User: The target is a DUF2508 family protein from Acinetobacter: MHAEQLSQEKYDALLNQYMQIIQNTKVVLDSEDTSSTFAEQNKAFCERINAYQDIKKISEENKQLENASHMLLAANYYLERQSKSLELGGFSDSPFCKRK

The starting nanobody, numbered sequentially along its chain, is: DVQLVESGGGLVQPGGSLRLSCAASGFTFSRYMMGWFRQAPGKEREFIGAIEGGDGETFYAISEKGRFTISRDNSKNTLYLQMNSLRPEDTAVYYCAKLRYPGGFLPEDVQYWGQGTLVTVSS

Folding the sequences together gives this model.
């Protein structure tokens, strides 16, 4: 997909979609004791990563829109922490989040 | 309440071996990725390695030279760290950790820490 300039309304709709994905992962990933298997936790983690990547992409391509700069900063912060974590284990790509 | 209680630390001579244990309670141990960290005096907590939930795969810090082995016994809710060929630079407090996320190897991403067990490698 090429770099895409979005209307404020379309940006907001995509952002809401991605934020909903992140919210849904909190039950699995942020609970003190989950009923989810490790495989389900892994899937939820990958969905969260992908959502932040999508937020980064639409925000970076549309910095002029309301909230875009804020969301870009938030997504970069989260993704940079994940990159640093992978480097500690000697990975350039996540062994937990492989796209099929 | 989540509790992680390390044991097995102590004084050991260079070249020696030591096995650390971490007894876990207050959560479903078998479902979570668990990790080992250490903190030498004056340094930040350092990732050693982790083991996936279930009977899962182990991951070791890039600096690890194959002297340490992580294992778990889900029937005993216990995490282990086998340390061989110990050196004075391995002197540190060793921490058991319940990881918040798969791949959450930064100390800031640890959900719960144990109290730590001191390992001293000295002649």
């Amino acid at each position: 997909m090429h770099a895409e300039q979005l209307s404020q309304e379309k940006y907001d709709a995509l952002l809401n979609q991605y934020m909903q994905i992140i919210q849904n992962t909190k039950v699995v990933l942020d609970s003190e004791d989950t009923s989810s298997t490790f495989a389900e936790q892994n899937k939820a983690f990958c969905e969260r990563i992908n959502a932040y990547q999508d937020i980064k992409k639409i925000s970076e391509e549309n910095k002029q829109l309301e909230n875009a700069s804020h969301m870009l900063l938030a997504a970069n912060y989260y993704l940079e922490r994940q990159s640093k974590s992978l480097e500690l284990g000697g990975f350039s790509d996540s062994p937990f989040c492989k796209r099929k | 309440d989540v509790q992680l209680v390390e044991s097995g630390g102590g004084l050991v001579q260079p070249g020696g071996s030591l096995r650390l244990s971490c007894a876990a309670s207050g959560f479903t141990f078998s479902r979570y990725m668990m990790g080992w960290f250490r903190q030498a005096p004056g340094k930040e907590r350092e990732f050693i390695g982790a083991i996936e939930g279930g009977d899962g795969e182990t991951f070791y810090a890039i600096s690890e030279k194959g002297r340490f082995t992580i294992s778990r016994d889900n029937s005993k809710n216990t995490l282990y760290l086998q340390m061989n060929s110990l050196r004075p630079e391995d002197t540190a407090v060793y921490y058991c950790a319940k990881l918040r996320y798969p791949g959450g190897f930064l100390p800031e991403d640890v959900q719960y820490w144990g109290q730590g067990t001191l390992v001293t490698v000295s002649s």

Expert: All structures and binding changes here are computed predictions, not measurements.

User: The first round is F27V in CDR1, where Phe27 rests against target Asp33. Is the binder predicted to bind better?

Expert: No, worse, so the starting design stays. Val27 makes no lasting contact, and binder Thr28 and Arg31 lose hydrogen bonds to target Asp33 and Thr34, respectively. The ring probably helps position CDR1 along this target loop.

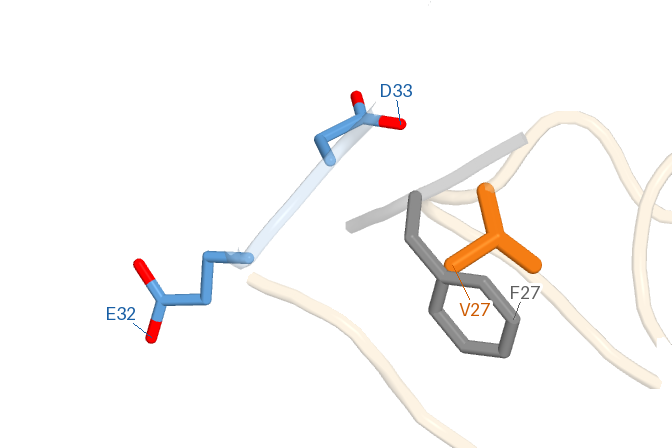
F27V is shown near target Glu32 and Asp33, with the old side chain gray, the new one orange and target residues blue. In every panel, a dashed line is a polar contact in that particular model; only those that persist from model to model count as bonds in the text.

User: Gly53 in CDR2 grazes target Phe38, while Pro102 in CDR3 nestles against target Phe38, Gln41, Phe45 and Phe96. Tell me if G53V with P102N compromises predicted binding.

Expert: Yes, predicted binding is severely compromised, and both are dropped. The variant has no reliable pose. Polar asparagine may suit that aromatic patch poorly, but either mutation could be responsible.

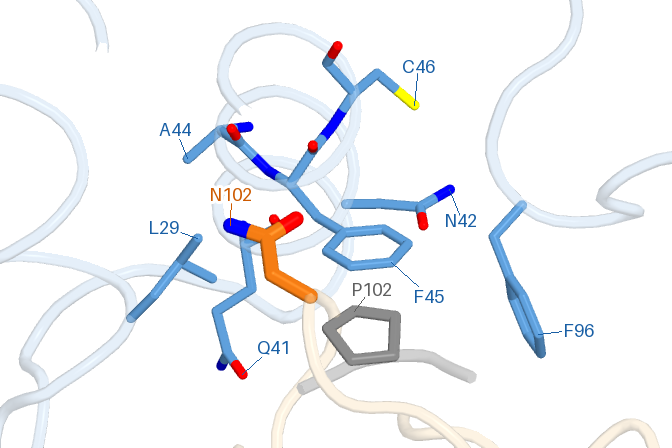
P102N is overlaid on the earlier design's pose, near target Gln41, Asn42, Phe45 and Phe96.

User: What verdict would you give R100K with P102F? In CDR3, Arg100 only brushes target Leu29, and Pro102 sits on the aromatic patch.

Expert: Unfavourable; modelled binding goes down, so neither stays. Lys100 remains peripheral. Phe102 makes a backbone hydrogen bond to target Asn42 and shifts toward Leu86, Phe91, Ser94 and Pro95, keeping Phe96. Binder Phe27, Met33 and Phe59 lose contacts, suggesting that the pair changes how the nanobody sits.

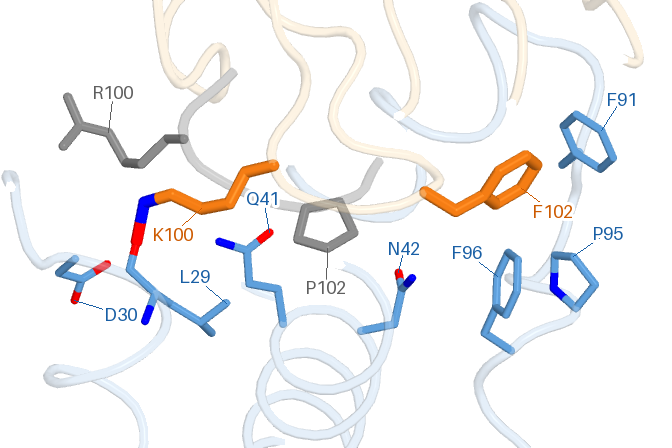
P102F and R100K are shown with target Leu29, Asn42, Phe91, Pro95 and Phe96.

User: Binder Tyr112 in CDR3 touches and hydrogen-bonds to target Glu32, and binder Gly53 skims target Phe38. Does G53Y with Y112H represent a predicted improvement?

Expert: No, a predicted regression, and the pair is discarded. Tyr53 lies against target Phe38, and His112 keeps the hydrogen bond. However, binder Pro102 loses target Phe38 and binder Phe105 loses target Leu88, so the new contact may come at CDR3's expense.

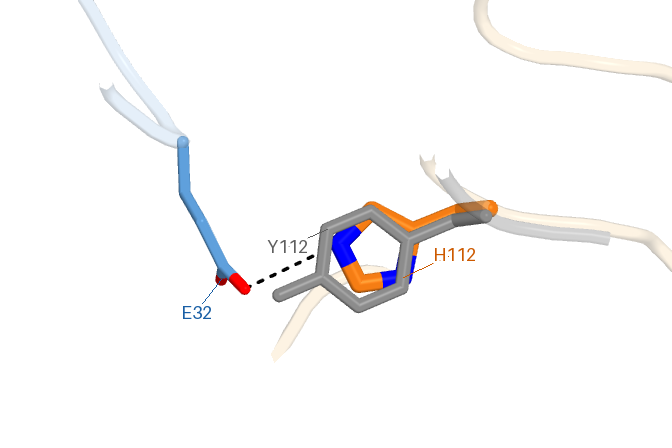
Y112H is shown beside target Glu32.

User: Leu106 in CDR3 lies along target Arg81, Lys84, Ser85 and Leu88. Before I put L106V on the order sheet, is it expected to hurt binding?

Expert: No, it is predicted to be essentially neutral, and leucine stays. Val106 touches target Lys84 and forms a backbone hydrogen bond to Ser85. Leucine's longer reach along this helix appears dispensable.

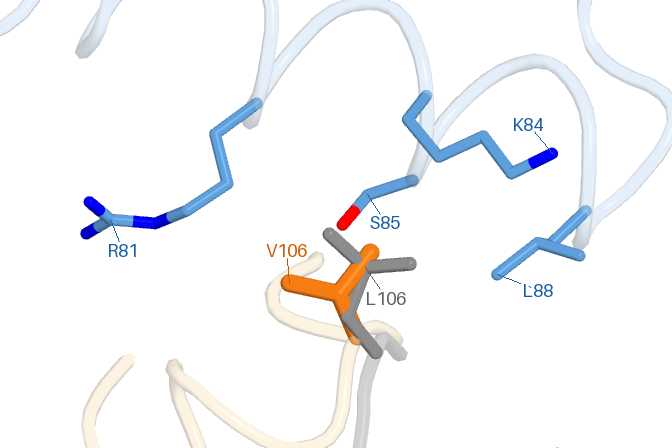
L106V is shown with target Arg81, Lys84, Ser85 and Leu88.

User: Arg31 in CDR1 touches target Ser35 and hydrogen-bonds to the Thr34 backbone and, through its own backbone, to Gln41. Binder Pro102 meets the aromatic patch. Is predicted binding lower or higher after R31K with P102F?

Expert: Much lower in the prediction, so neither is kept. No dependable pose emerges. P102F retains a pose when paired with R100K, which hints that Lys31 adds to the damage, though neither mutation is isolated.

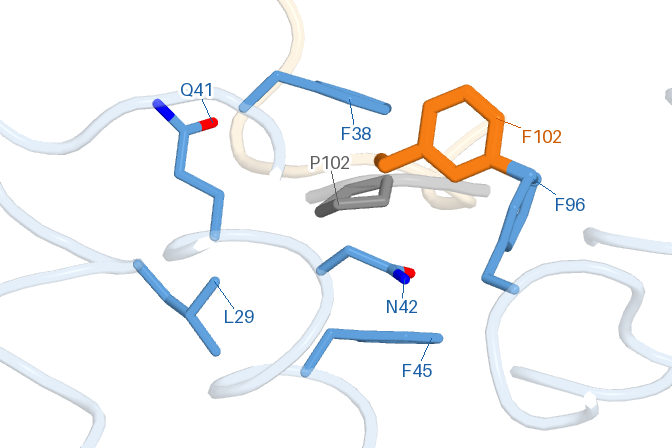
P102F is shown among target Phe38, Gln41, Phe45 and Phe96.

User: Binder Phe27 contacts target Asp33, and Asp109 in CDR3 forms a salt bridge with target Arg81. Is modelled binding better with F27K and D109Q?

Expert: No, it is modelled as worse, and both are dropped. Gln109 hydrogen-bonds to target Ser85, while binder Glu108 takes over the salt bridge. Lys27 finds no stable partner, and binder Thr28 again loses its bonds to target Asp33. The resemblance to F27V makes the missing ring the likelier cause.

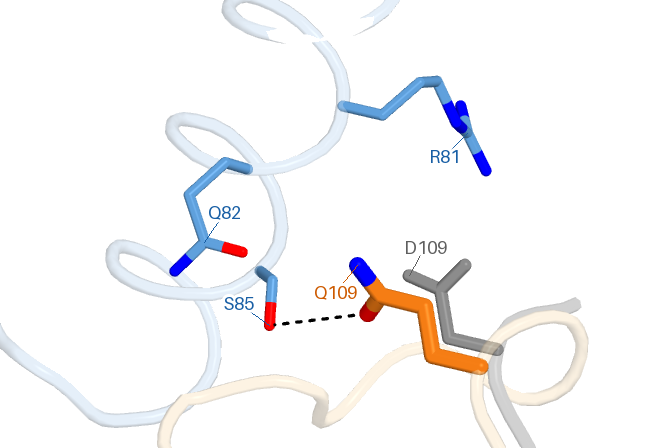
D109Q is shown with target Arg81, Gln82 and Ser85.

User: Tell me if D109E, which lengthens the binder's acid facing target Arg81, compromises predicted binding.

Expert: No, predicted binding is intact, though without a gain aspartate stays. Glu109 preserves the salt bridge, presumably because these flexible charged side chains can accommodate an extra methylene.

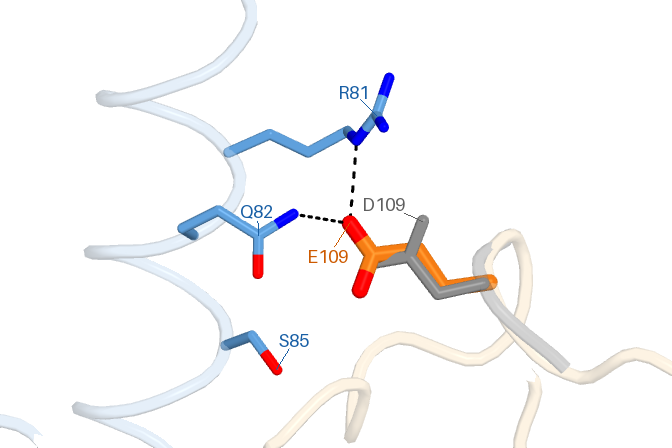
D109E is shown beside target Arg81, Gln82 and Ser85.

User: In CDR3, the Gly103 backbone hydrogen-bonds to target Ser85, and Leu106 lines that same target helix. What is your verdict on G103F with L106G?

Expert: Unfavourable; computed binding falls, and neither carries forward. Phe103 reaches target Phe38, Asn42, Phe45 and Phe96, while Gly106 makes a backbone bond to target Ser85. But binder Phe47 and Phe105 lose target Leu88, and binder Pro102 loses target Phe38. The new ring may crowd its neighbours, or the new glycine may loosen the loop.

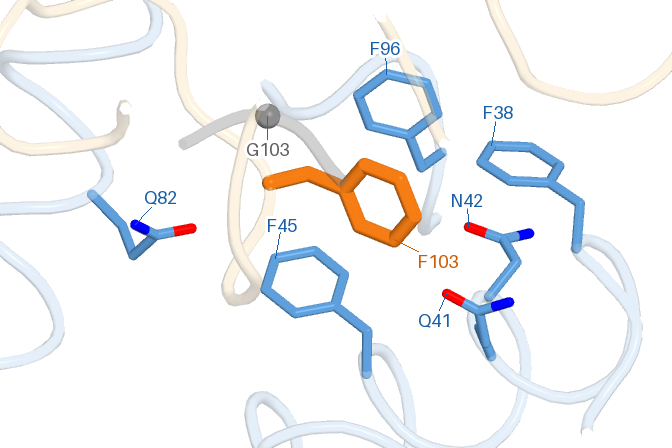
G103F is shown among target Phe38, Asn42, Phe45 and Phe96.

User: Does G53V alone, at the binder glycine that grazes target Phe38, improve predicted binding?

Expert: No, it is a large predicted regression, so glycine stays. The nanobody cannot be placed reliably, meaning this mutation could by itself account for the second round. Glycine may allow a backbone shape or close approach that side chains hinder. Size alone seems insufficient, since the Tyr53 variant keeps a pose.

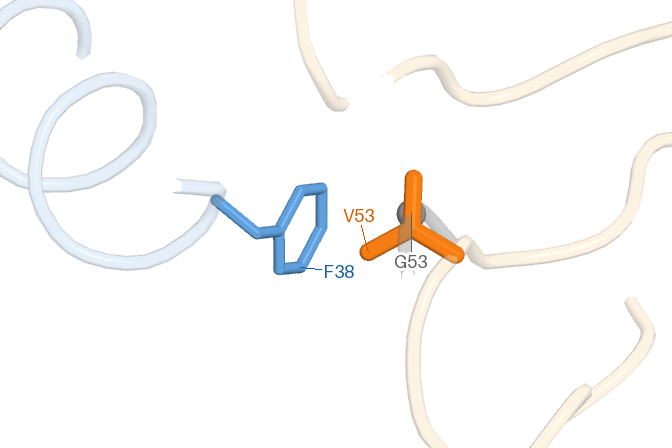
G53V is shown next to target Phe38.

User: Y112N replaces the binder tyrosine that leans on and hydrogen-bonds to target Glu32. Before I order it, is it expected to hurt binding?

Expert: No, the predicted effect is essentially neutral, and tyrosine stays. Asn112 has no persistent contact, but binder Arg31 gains contact with target Thr34, and binder Tyr32 bonds to the target Ser31 backbone. These may compensate, or the tyrosine may simply contribute little.

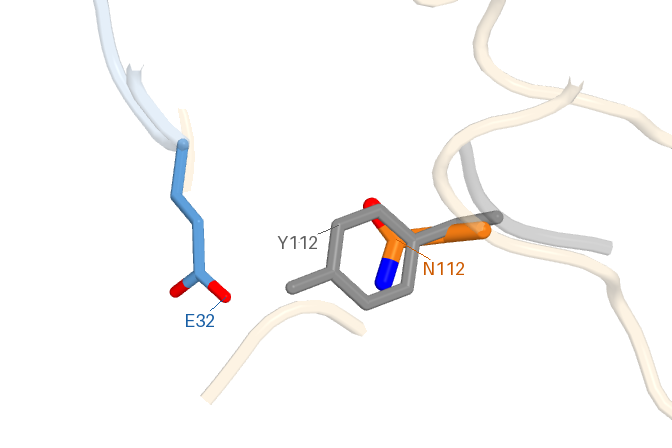
Y112N is shown with target Glu32.

User: Binder Gly53 skims target Phe38, and binder Gly103 bonds to target Ser85. Is computed binding lower or higher after G53W with G103S?

Expert: Computed binding is far lower, so the pair is set aside. There is no trustworthy pose to inspect. The other substitutions at binder position 53 make tryptophan the suspect, leaving serine's own effect unknown.

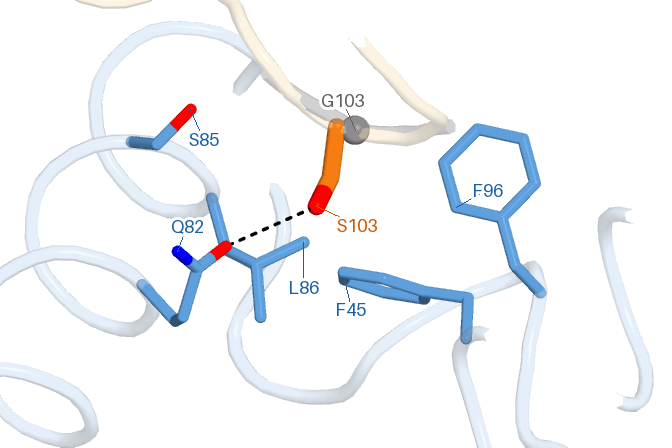
G103S is shown near target Phe45, Ser85, Leu86 and Phe96.

User: Glu108 in CDR3 makes only glancing contact with target Arg81. Is the binder predicted to bind better with E108Q?

Expert: No, about the same, so it is not adopted. Gln108 is just as marginal. The charge probably matters little while binder Asp109 supplies the salt bridge.

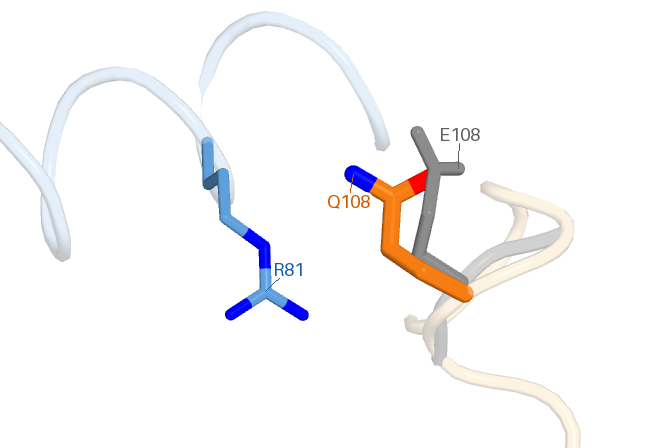
E108Q is shown beside target Arg81.

User: Binder Pro102 sits on the aromatic patch, and binder Asp109 pairs with target Arg81. Tell me if P102L with D109W compromises modelled binding.

Expert: Yes, modelled binding is compromised, and the start remains the best design so far. Leu102 keeps only target Phe96. Trp109 spreads over target Tyr78, Arg81, Gln82 and Ser85, and binder Glu108 picks up the salt bridge. Binder Met33, Glu52 and Phe59 lose contacts around target Pro95 and Phe96, so a poorer fit there plausibly outweighs the gains.

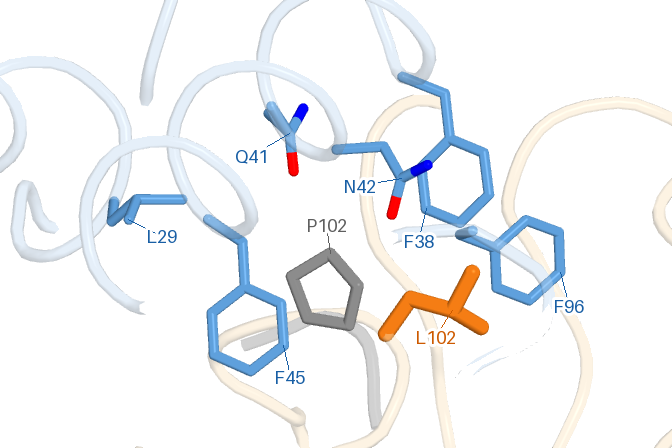
P102L is shown among target Phe38, Gln41, Phe45 and Phe96.

User: Phe105 in CDR3 touches target Leu88, Gly89 and Phe96, with a backbone hydrogen bond to Ser85. What verdict would you give F105W?

Expert: Favourable; predicted binding goes up, making this the best design so far. Trp105 keeps the backbone bond and target Gly89 and Phe96, while exchanging Leu88 for Leu86 and Phe91. Binder Leu106 also loses target Leu88. The larger indole probably fills the hydrophobic space between the target's helix and following loop more fully.

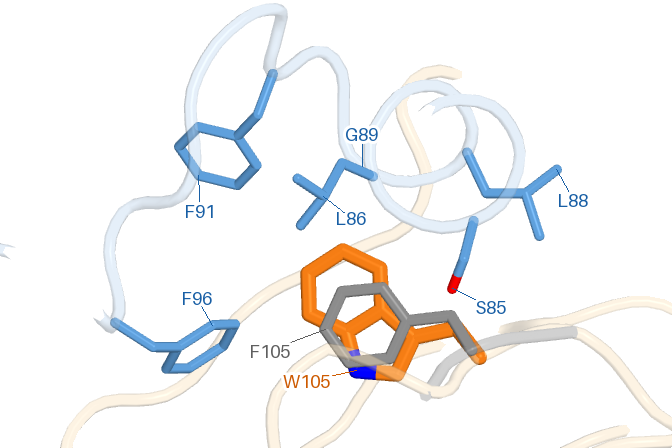
F105W is shown with target Ser85, Leu86, Leu88, Gly89, Phe91 and Phe96.

User: With Trp105 in place, binder Pro102 contacts target Phe38, Asn42, Phe45 and Phe96. Does adding P102V represent a predicted improvement?

Expert: No, a large predicted regression, so proline stays. Val102 holds target Phe38 and Phe96 but loses Asn42 and Phe45. Valine is also small and nonpolar, so proline's ring shape and backbone constraint are likely what matter.

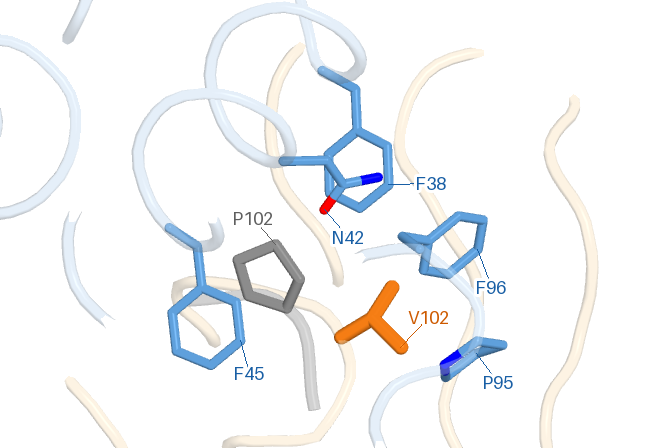
P102V is shown among target Phe38, Asn42, Phe45 and Phe96.

User: Binder Arg31 engages target Thr34, Ser35 and Gln41, and binder Gly103 bonds to target Ser85. Before I order R31H with G103S on the Trp105 design, are they expected to hurt binding?

Expert: No, they are predicted to help, and both carry forward. His31 keeps arginine's contacts, hydrogen-bonds to the target Ser36 backbone and lies against Ser36 and Thr37. Ser103 retains the backbone bond and adds target Leu86 and Phe96. Binder Tyr32 loses its packing against target Thr34, and binder Met33 loses target Phe38. A compact polar ring may suit the target's loop, and serine may fill a small gap, but neither can be credited alone.

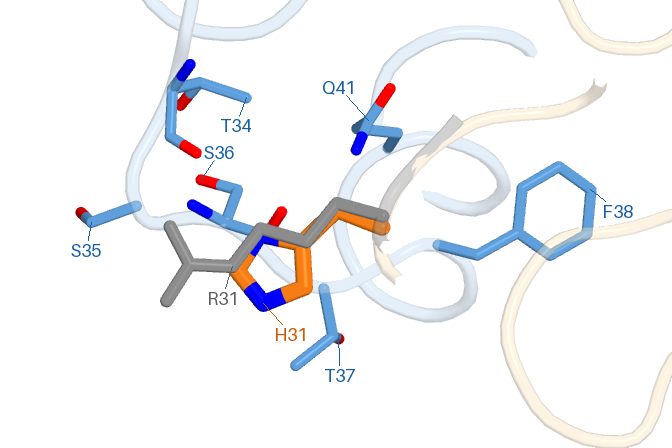
R31H is shown with target Thr34, Ser35, Ser36, Thr37 and Gln41.

User: Which design is best overall?

Expert: The one carrying R31H, G103S and F105W, predicted to bind far better than the start, with moderate confidence in its interface: DVQLVESGGGLVQPGGSLRLSCAASGFTFSHYMMGWFRQAPGKEREFIGAIEGGDGETFYAISEKGRFTISRDNSKNTLYLQMNSLRPEDTAVYYCAKLRYPSGWLPEDVQYWGQGTLVTVSS

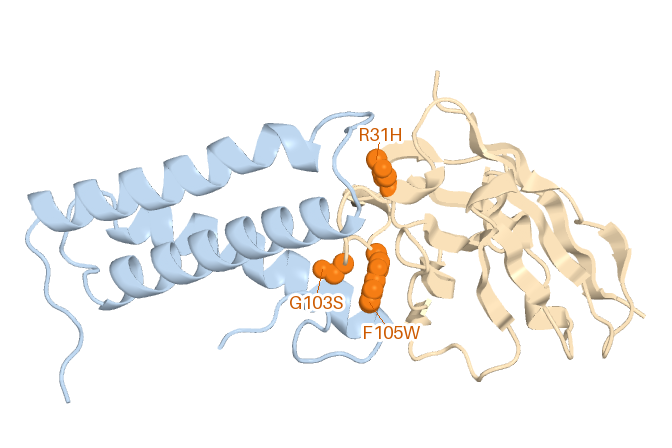
The whole final complex shows the target in pale blue, the binder in pale orange and side chains that differ from the start as orange spheres.

User: What does this target want from a binder?

Expert: The predictions favour a closely fitted CDR3 on the target's hydrophobic surface: binder Pro102 against target Phe38, Phe45 and Phe96, and the large aromatic binder Trp105 against target Leu86, Phe91 and Phe96. Along the target's polar loop, they favour an aromatic residue at binder position 27, which seems to support Thr28's hydrogen bonds. Binder His31 and the small Ser103 are favoured as a pair. Binder Phe47, Glu52, Phe59 and Ile62 also make contacts, but their preferences are untested.

The binder's positions 106, 108, 109 and 112 each tolerate a single substitution without predicted gain. The predictions argue against replacing Gly53, Pro102 or Phe27 and, less certainly, against bulk at 103. Extra contacts from a bigger side chain do not ensure better predicted binding, especially when Pro102 loses its fit on the target's aromatic patch.